The target is the ATP-cone domain of the transcriptional repressor NrdR from Pelotomaculum thermopropionicum.

Target sequence: LIVVKKDGRREAFHRQKLLQGLIKACQKRPVSTEKLEAIVDGIERELRQTMEPEIKSQYIGELVMERLRKLDEVAYVRFASVYREFRDAES

Starting minibinder sequence: MTPAQKKEKARLSRIIDRLAAQTEEIKEQLAKRPGDDSPKTRQLRRRYKRAVEAFAYHWKKHIAL

Predicted complex (target, then binder):
């Protein structure tokens, strides 16, 4: 499974990288690591079910924000800032 | 990204940051009113929801750039 960045760069999907971004966004929020791992697992499962070999990083971010919004809306808004840094070289 | 796009992205970033701070502030106010169903608290909940929705709107515009 390949992630295509906004600038066209490609990298392999790394579950741990996504999880670390979620942990950073949820600092000081009442959200357990178990719930964050469940979000990552659900996203990874959904991406693999699409049968697409390449997925845009923006789409992954949207899936994360959708699930975080249901869990903790403050964590959701914080993830946007972390997600900008996580996308890297777009700036 | 063009200089015009960079300026617009920076403008949206400032709006997003302000709305995120507003969302946290209102959430803190609501945390002081557990179980309260007064009109003032219901208004705070509506303000909170609108702030989250505005954040989502501006965020979508920001990431499109």

Every structure and binding outcome here comes from computation, and none is measured.

## Trial 1: Glu24 to His

Does swapping the binder's Glu24 to His leave predicted affinity intact? No, it drops. The swap replaces an acid on the first helix with a mostly neutral ring. Neither version can be placed reliably on the target, so contacts cannot explain the drop. The starting sequence remains the working design.

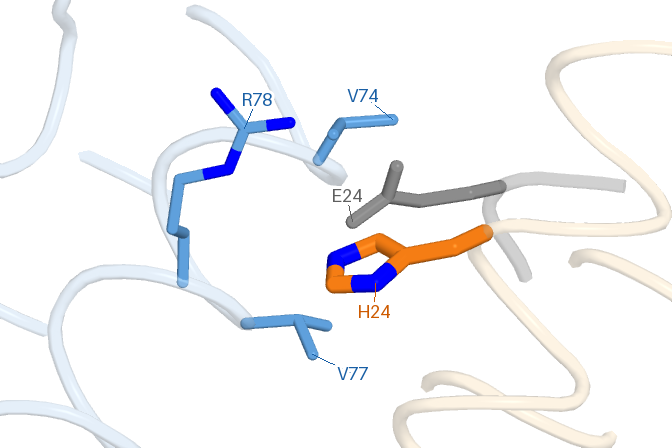
Glu24 to His, with the old side chain in gray, the new one in orange, and target Val74, Val77 and Arg78 in blue. In every panel, a dashed line is a polar contact in that particular model; only those that persist from model to model count as bonds in the text.

## Trial 2: Ser13 to Asn

In predicted binding, is Ser13 to Asn an improvement or a regression over the working design? A large improvement. The binder now takes up a well-defined position, with Asn13 on its first helix hydrogen bonding to the target's Arg84. An amide reaches farther than serine's hydroxyl, which may be what brings the arginine within range. Asn13 is carried forward.

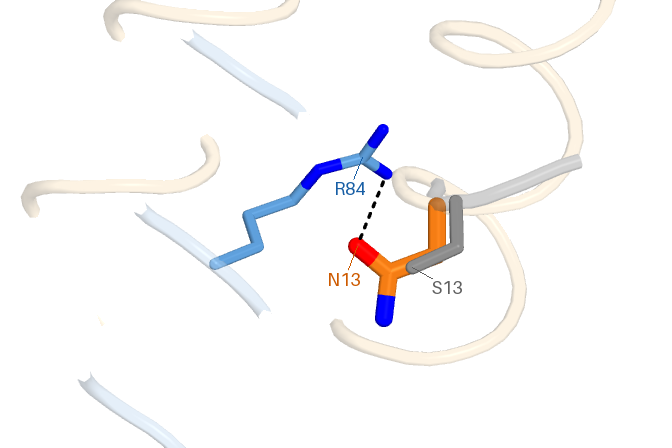
Ser13 to Asn, shown with target Arg84.

## Trial 3: Lys27 to Ile

Is modelled binding enhanced by Lys27 to Ile? No, it is greatly diminished. Lys27, on the first helix, rests against target Val74 and lies near the like-charged target Arg29. Isoleucine removes that repulsion and still meets Val74, but binder Ala20 loses contact with target Val77, and binder Glu24 with Val74. A side chain that branches next to the backbone may shift how this helix sits. Lys27 stays.

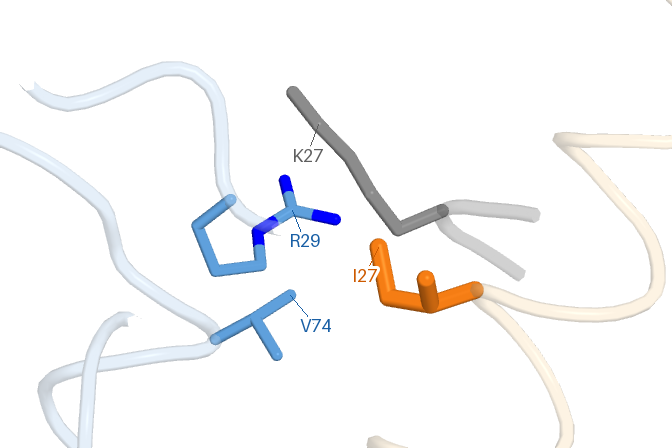
Lys27 to Ile, shown with target Arg29 and Val74.

## Trial 4: Tyr48 to Trp and Phe55 to His

Should Tyr48 to Trp with Phe55 to His be considered a gain-of-binding variant? No, it is predicted to lose binding heavily. On the binder's second helix, Tyr48 lies against target Glu73 and hydrogen bonds to it, while Phe55 covers target Met65, Tyr76, Val77 and Ala80. The variant has no dependable placement. Tryptophan lacks the hydroxyl and histidine is polar for such a greasy patch, so either swap could be responsible. Neither is kept.

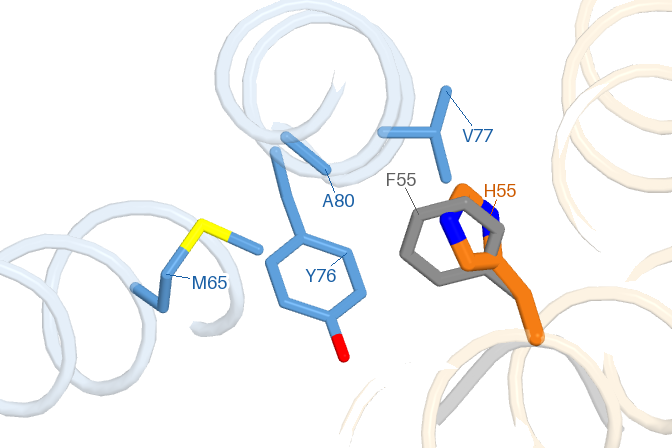
Phe55 to His, overlaid on the working design's pose, with target Met65, Tyr76, Val77 and Ala80.

## Trial 5: Asn13 to Glu and Tyr48 to Asn

Do Asn13 to Glu and Tyr48 to Asn together leave computed affinity intact? No, it falls steeply. Both old side chains make hydrogen bonds, Asn13 to target Arg84 and Tyr48 to target Glu73, and with the new ones the binder's position becomes uncertain. Asparagine is probably too short to stand in for tyrosine, and glutamate adds charge near target Asp88, but the effects cannot be separated. The working design is unchanged.

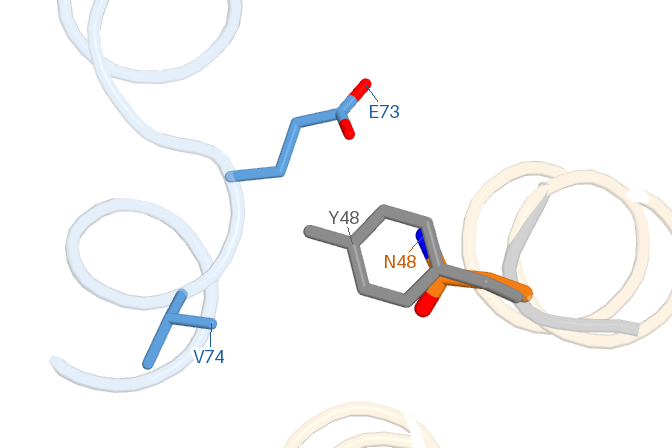
Tyr48 to Asn, overlaid on the working design's pose, with target Glu73 and Val74.

## Trial 6: Lys27 to Trp

Is Lys27 to Trp an improvement or a regression in predicted binding? Neither; it performs on par. Tryptophan keeps the contact with target Val74 and lies against target Arg29, where lysine brings a like charge. Aromatic rings often pair well with arginine, yet no net benefit appears. Since this large residue is tolerated, bulk is unlikely to explain the isoleucine result. The swap is not adopted.

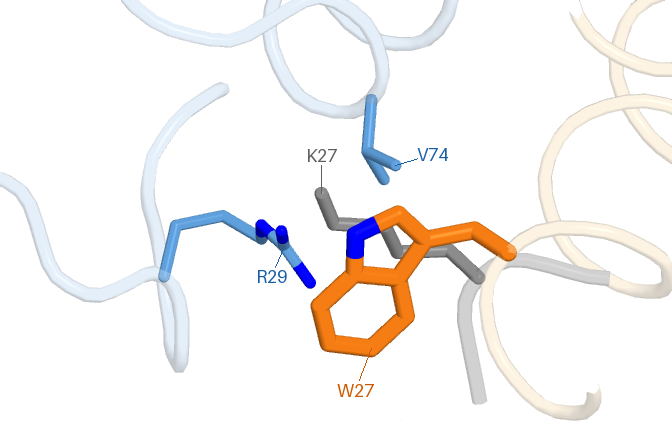
Lys27 to Trp, shown with target Arg29 and Val74.

## Trial 7: Leu65 to Phe

Does Leu65 to Phe enhance expected binding? No, it diminishes it sharply. Leu65 is the binder's last residue, just beyond the second helix, and its backbone hydrogen bonds to target Lys6. With phenylalanine, no reliable complex emerges. Either residue could make a backbone bond, so the contacts leave this loss unexplained. Leu65 stays.

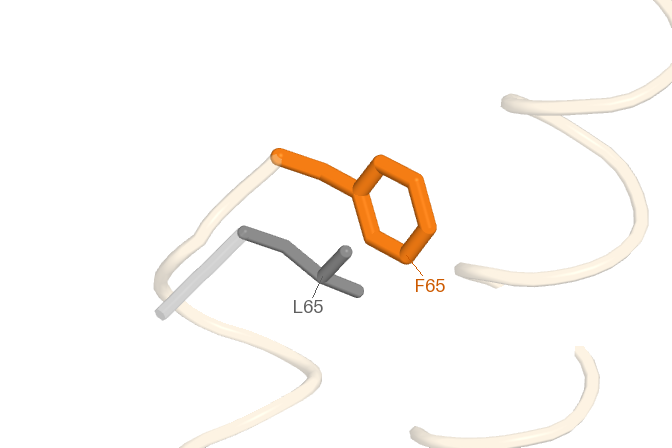
Leu65 to Phe, with no target residue near enough to be drawn.

## Trial 8: Glu24 to Leu

Does Glu24 to Leu count as a gain-of-binding variant? No, it loses predicted binding. In the working design, Glu24 lies against target Val74 and Arg78. Leucine keeps only Val74, while binder Ala20 parts from target Val77 and binder Lys27 is no longer near target Arg29. Histidine also fares worse here, which suggests that an acid beside Arg78 matters more than extra hydrophobic surface. Glu24 is retained.

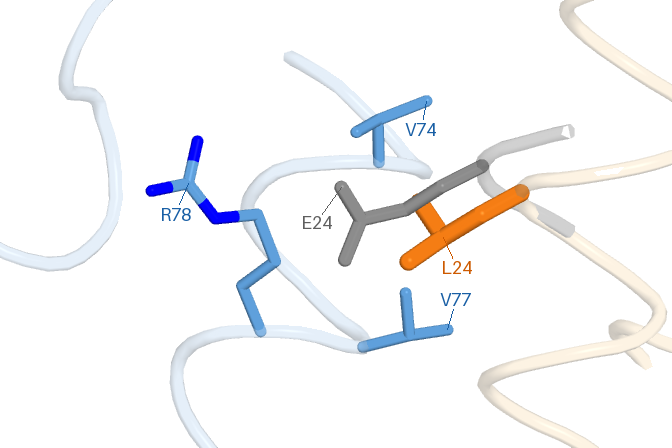
Glu24 to Leu, shown with target Val74, Val77 and Arg78.

## Trial 9: Trp59 to Asn

Does Trp59 to Asn leave predicted affinity where it is? No, affinity actually increases. Trp59, on the second helix, presses against target Met65, Ala80, Tyr83 and Arg84, whereas asparagine only grazes Met65, Tyr76 and Ala80. New hydrogen bonds join binder Lys9 to target Ser91 and binder Asn13 to target Asp88, although binder Ala20 and Ile63 lose contact with target Val77 and Glu62, respectively.

The bulky ring may prop the partners apart, so a residue that touches much of the target is not necessarily helping. Asn59 joins the working design.

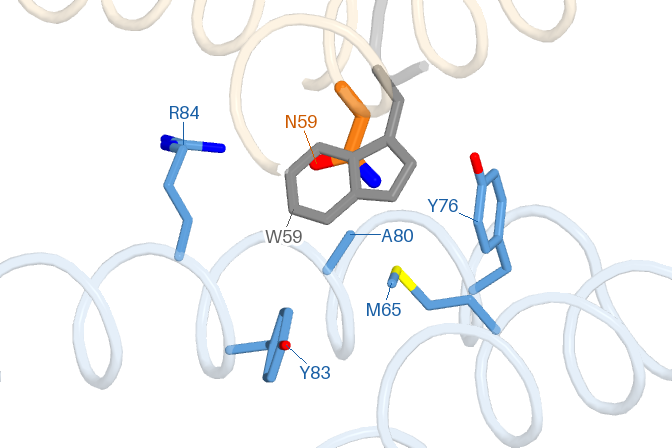
Trp59 to Asn, shown with target Met65, Tyr76, Ala80, Tyr83 and Arg84.

## Trial 10: Glu53 to Asp

For modelled binding, is Glu53 to Asp a step forward or back? Neither; the two are about level. Glu53, on the second helix, only brushes target Arg69, and the shorter aspartate forms a salt bridge with it. Such a pairing may earn little more than it costs to pull water away from the charges. Glu53 stays.

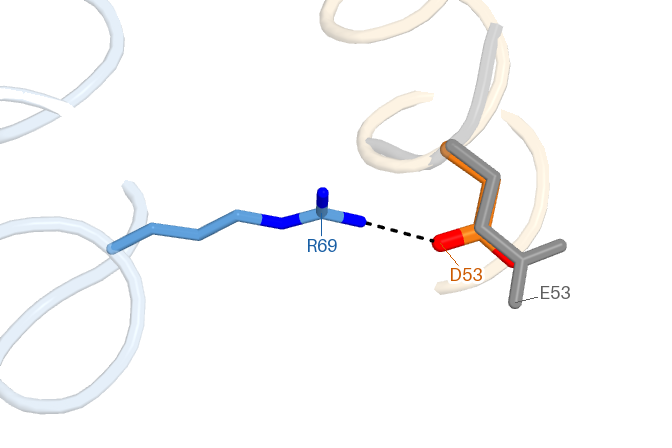
Glu53 to Asp, shown with target Arg69.

## Trial 11: Thr23 to Trp

Is predicted binding enhanced by Thr23 to Trp? No, it is much diminished. Thr23, on the first helix, sits against target Val77, and with tryptophan the binder has no clear seat on the target. The likely reason is that the space between the helices is too tight for so large a ring. Thr23 is retained.

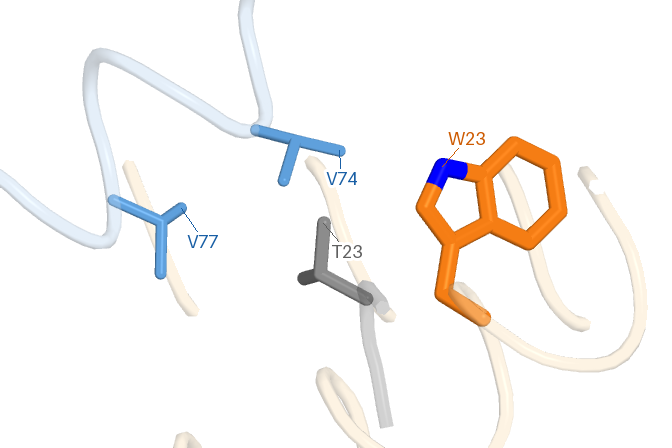
Thr23 to Trp, overlaid on the working design's pose, with target Val74 and Val77.

## Trial 12: Asp17 to Gln and Ile63 to Val

Should Asp17 to Gln with Ile63 to Val be considered a gain in binding? No, the predicted loss is large. On the first helix, Asp17 forms a salt bridge with target Arg84, while neutral glutamine merely skims target Ser81. On the second, Ile63 nestles against target Gln58, Met65 and Tyr83, with a backbone hydrogen bond to Arg87; the smaller valine keeps only Gln58.

The hydrogen bonds from binder Lys9 and Asn13 to target Ser91 and Asp88 also disappear. Lost charge, lost packing or both could be to blame, and neither swap is kept.

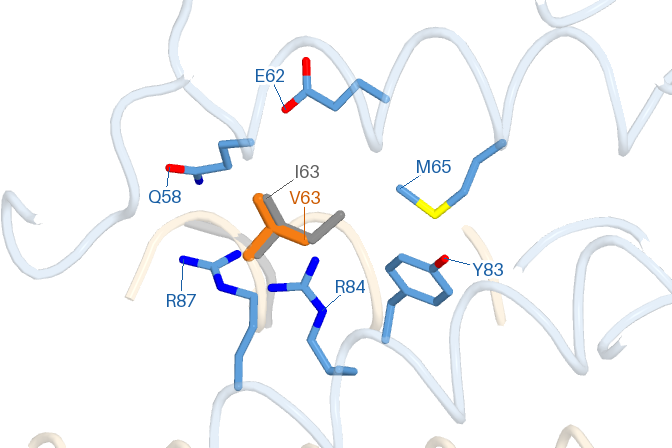
Ile63 to Val, shown with target Gln58, Glu62, Met65, Tyr83, Arg84 and Arg87.

## Trial 13: Leu65 to Glu

Does computed affinity hold up after Leu65 to Glu? No, it drops a long way. The terminal leucine now makes only glancing contact with target Lys6 and Arg87. An acid might seem suited to those positive neighbors, but the variant cannot be placed with confidence. As with phenylalanine, this position matters more than its contacts suggest. Leu65 stays.

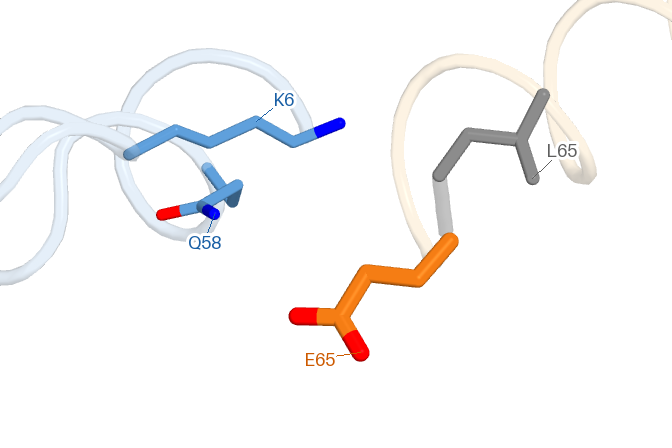
Leu65 to Glu, shown with target Lys6 and Gln58.

## Trial 14: Ile16 to Leu and Lys27 to Ala

In predicted binding, is Ile16 to Leu with Lys27 to Ala an improvement or a regression? An improvement. Leu16 leans on target Arg84, as isoleucine does. Ala27 removes the positive charge near target Arg29 and scarcely reaches target Val74, while binder Ile63 loses contact with target Tyr83.

Both new residues favor helices, so a steadier first helix may contribute, as may relief of the repulsion. Neither swap can be credited alone, and both are carried forward.

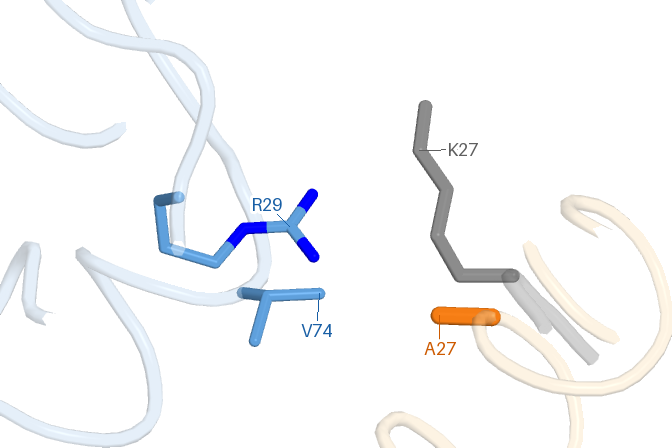
Lys27 to Ala, shown with target Arg29 and Val74.

## Trial 15: His62 to Glu and Leu65 to Asp

Is modelled binding enhanced by His62 to Glu with Leu65 to Asp? No, it is diminished. Late in the second helix, Glu62 keeps histidine's contact with target Arg84 and turns a hydrogen bond to target Arg87 into a salt bridge, but it also lies near the negative target Asp88. Asp65 gives up leucine's light touch on Arg87 and finds no stable partner.

Elsewhere, binder Asn13 loses its bond to Asp88, binder Lys9 nears the like-charged Arg87, and binder Thr23 settles against target Val77. Repulsion may outweigh the new bridge, though replacing Leu65 could suffice, given the other swaps there. Neither swap is kept.

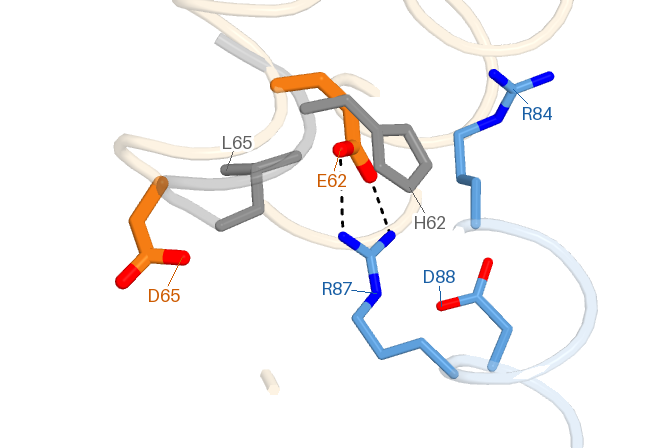
His62 to Glu and Leu65 to Asp, shown with target Arg84, Arg87 and Asp88.

## Trial 16: Val52 to Gln

Is Val52 to Gln a gain-of-binding variant? No, predicted binding is far weaker. Both side chains reach target Glu73 from the second helix, and binder Thr23 even gains contact with target Val77, so the contacts do not account for the loss. Perhaps a longer, polar side chain is costly to bury where compact valine fits. Val52 stays.

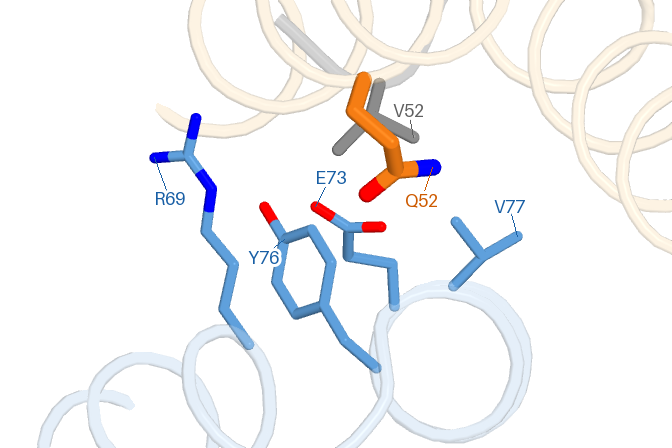
Val52 to Gln, shown with target Arg69, Glu73, Tyr76 and Val77.

## Trial 17: Thr23 to Val

Does Thr23 to Val leave predicted affinity intact? Yes, it is about the same. Threonine now only just reaches target Val77, and valine, with a methyl in place of the hydroxyl, makes fuller contact. Set beside the tryptophan result, this suggests that size matters more than polarity here. Thr23 is retained.

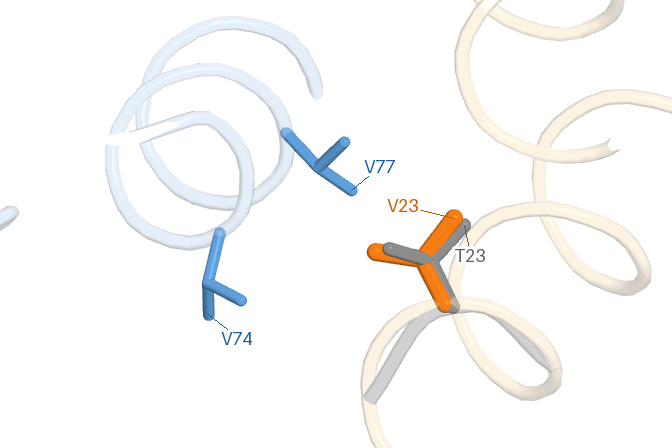
Thr23 to Val, shown with target Val74 and Val77.

## The design and its target

The best design of the series carries Ser13 to Asn, Ile16 to Leu, Lys27 to Ala and Trp59 to Asn. It is predicted to bind far better than the start, with a confidently modelled interface.

Its sequence: MTPAQKKEKARLNRILDRLAAQTEEIAEQLAKRPGDDSPKTRQLRRRYKRAVEAFAYHNKKHIAL

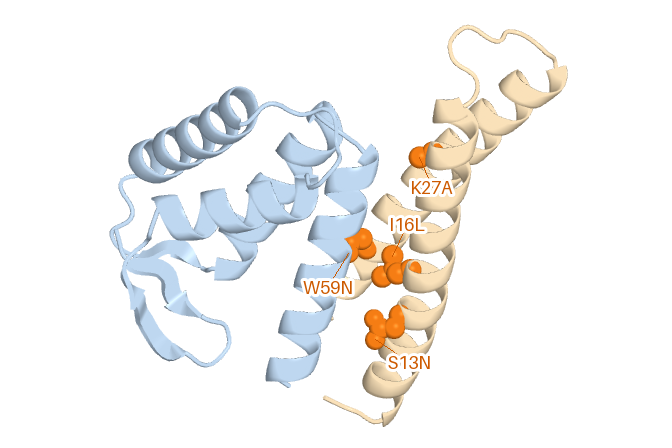
The whole complex, with the target in pale blue, the binder in pale orange, and side chains that differ from the start as orange spheres.

The predictions favor a binder that covers the target's hydrophobic patch and flanks it with matched polar groups. On the binder's second helix, aromatic Phe55 covers target Tyr76, Val77 and Ala80, and small Ala56 meets Tyr76. Binder Tyr48 and compact, nonpolar Val52 engage target Glu73, while binder Ile63 lies against target Gln58 and Met65.

Around target Arg84, the favored binder offers an amide at 13, a hydrophobic side chain at 16, an acid at 17 and histidine at 62, which also hydrogen bonds to target Arg87. Salt bridges tie binder Lys9 to target Asp88 and binder Glu24 to target Arg78.

The predictions also favor asparagine over tryptophan at binder position 59, a small residue at 23, and leucine at 65. They weigh against isoleucine at 27, glutamine at 52 and loss of the acid at 24, and they give no reason to add a salt bridge without checking the charges around it.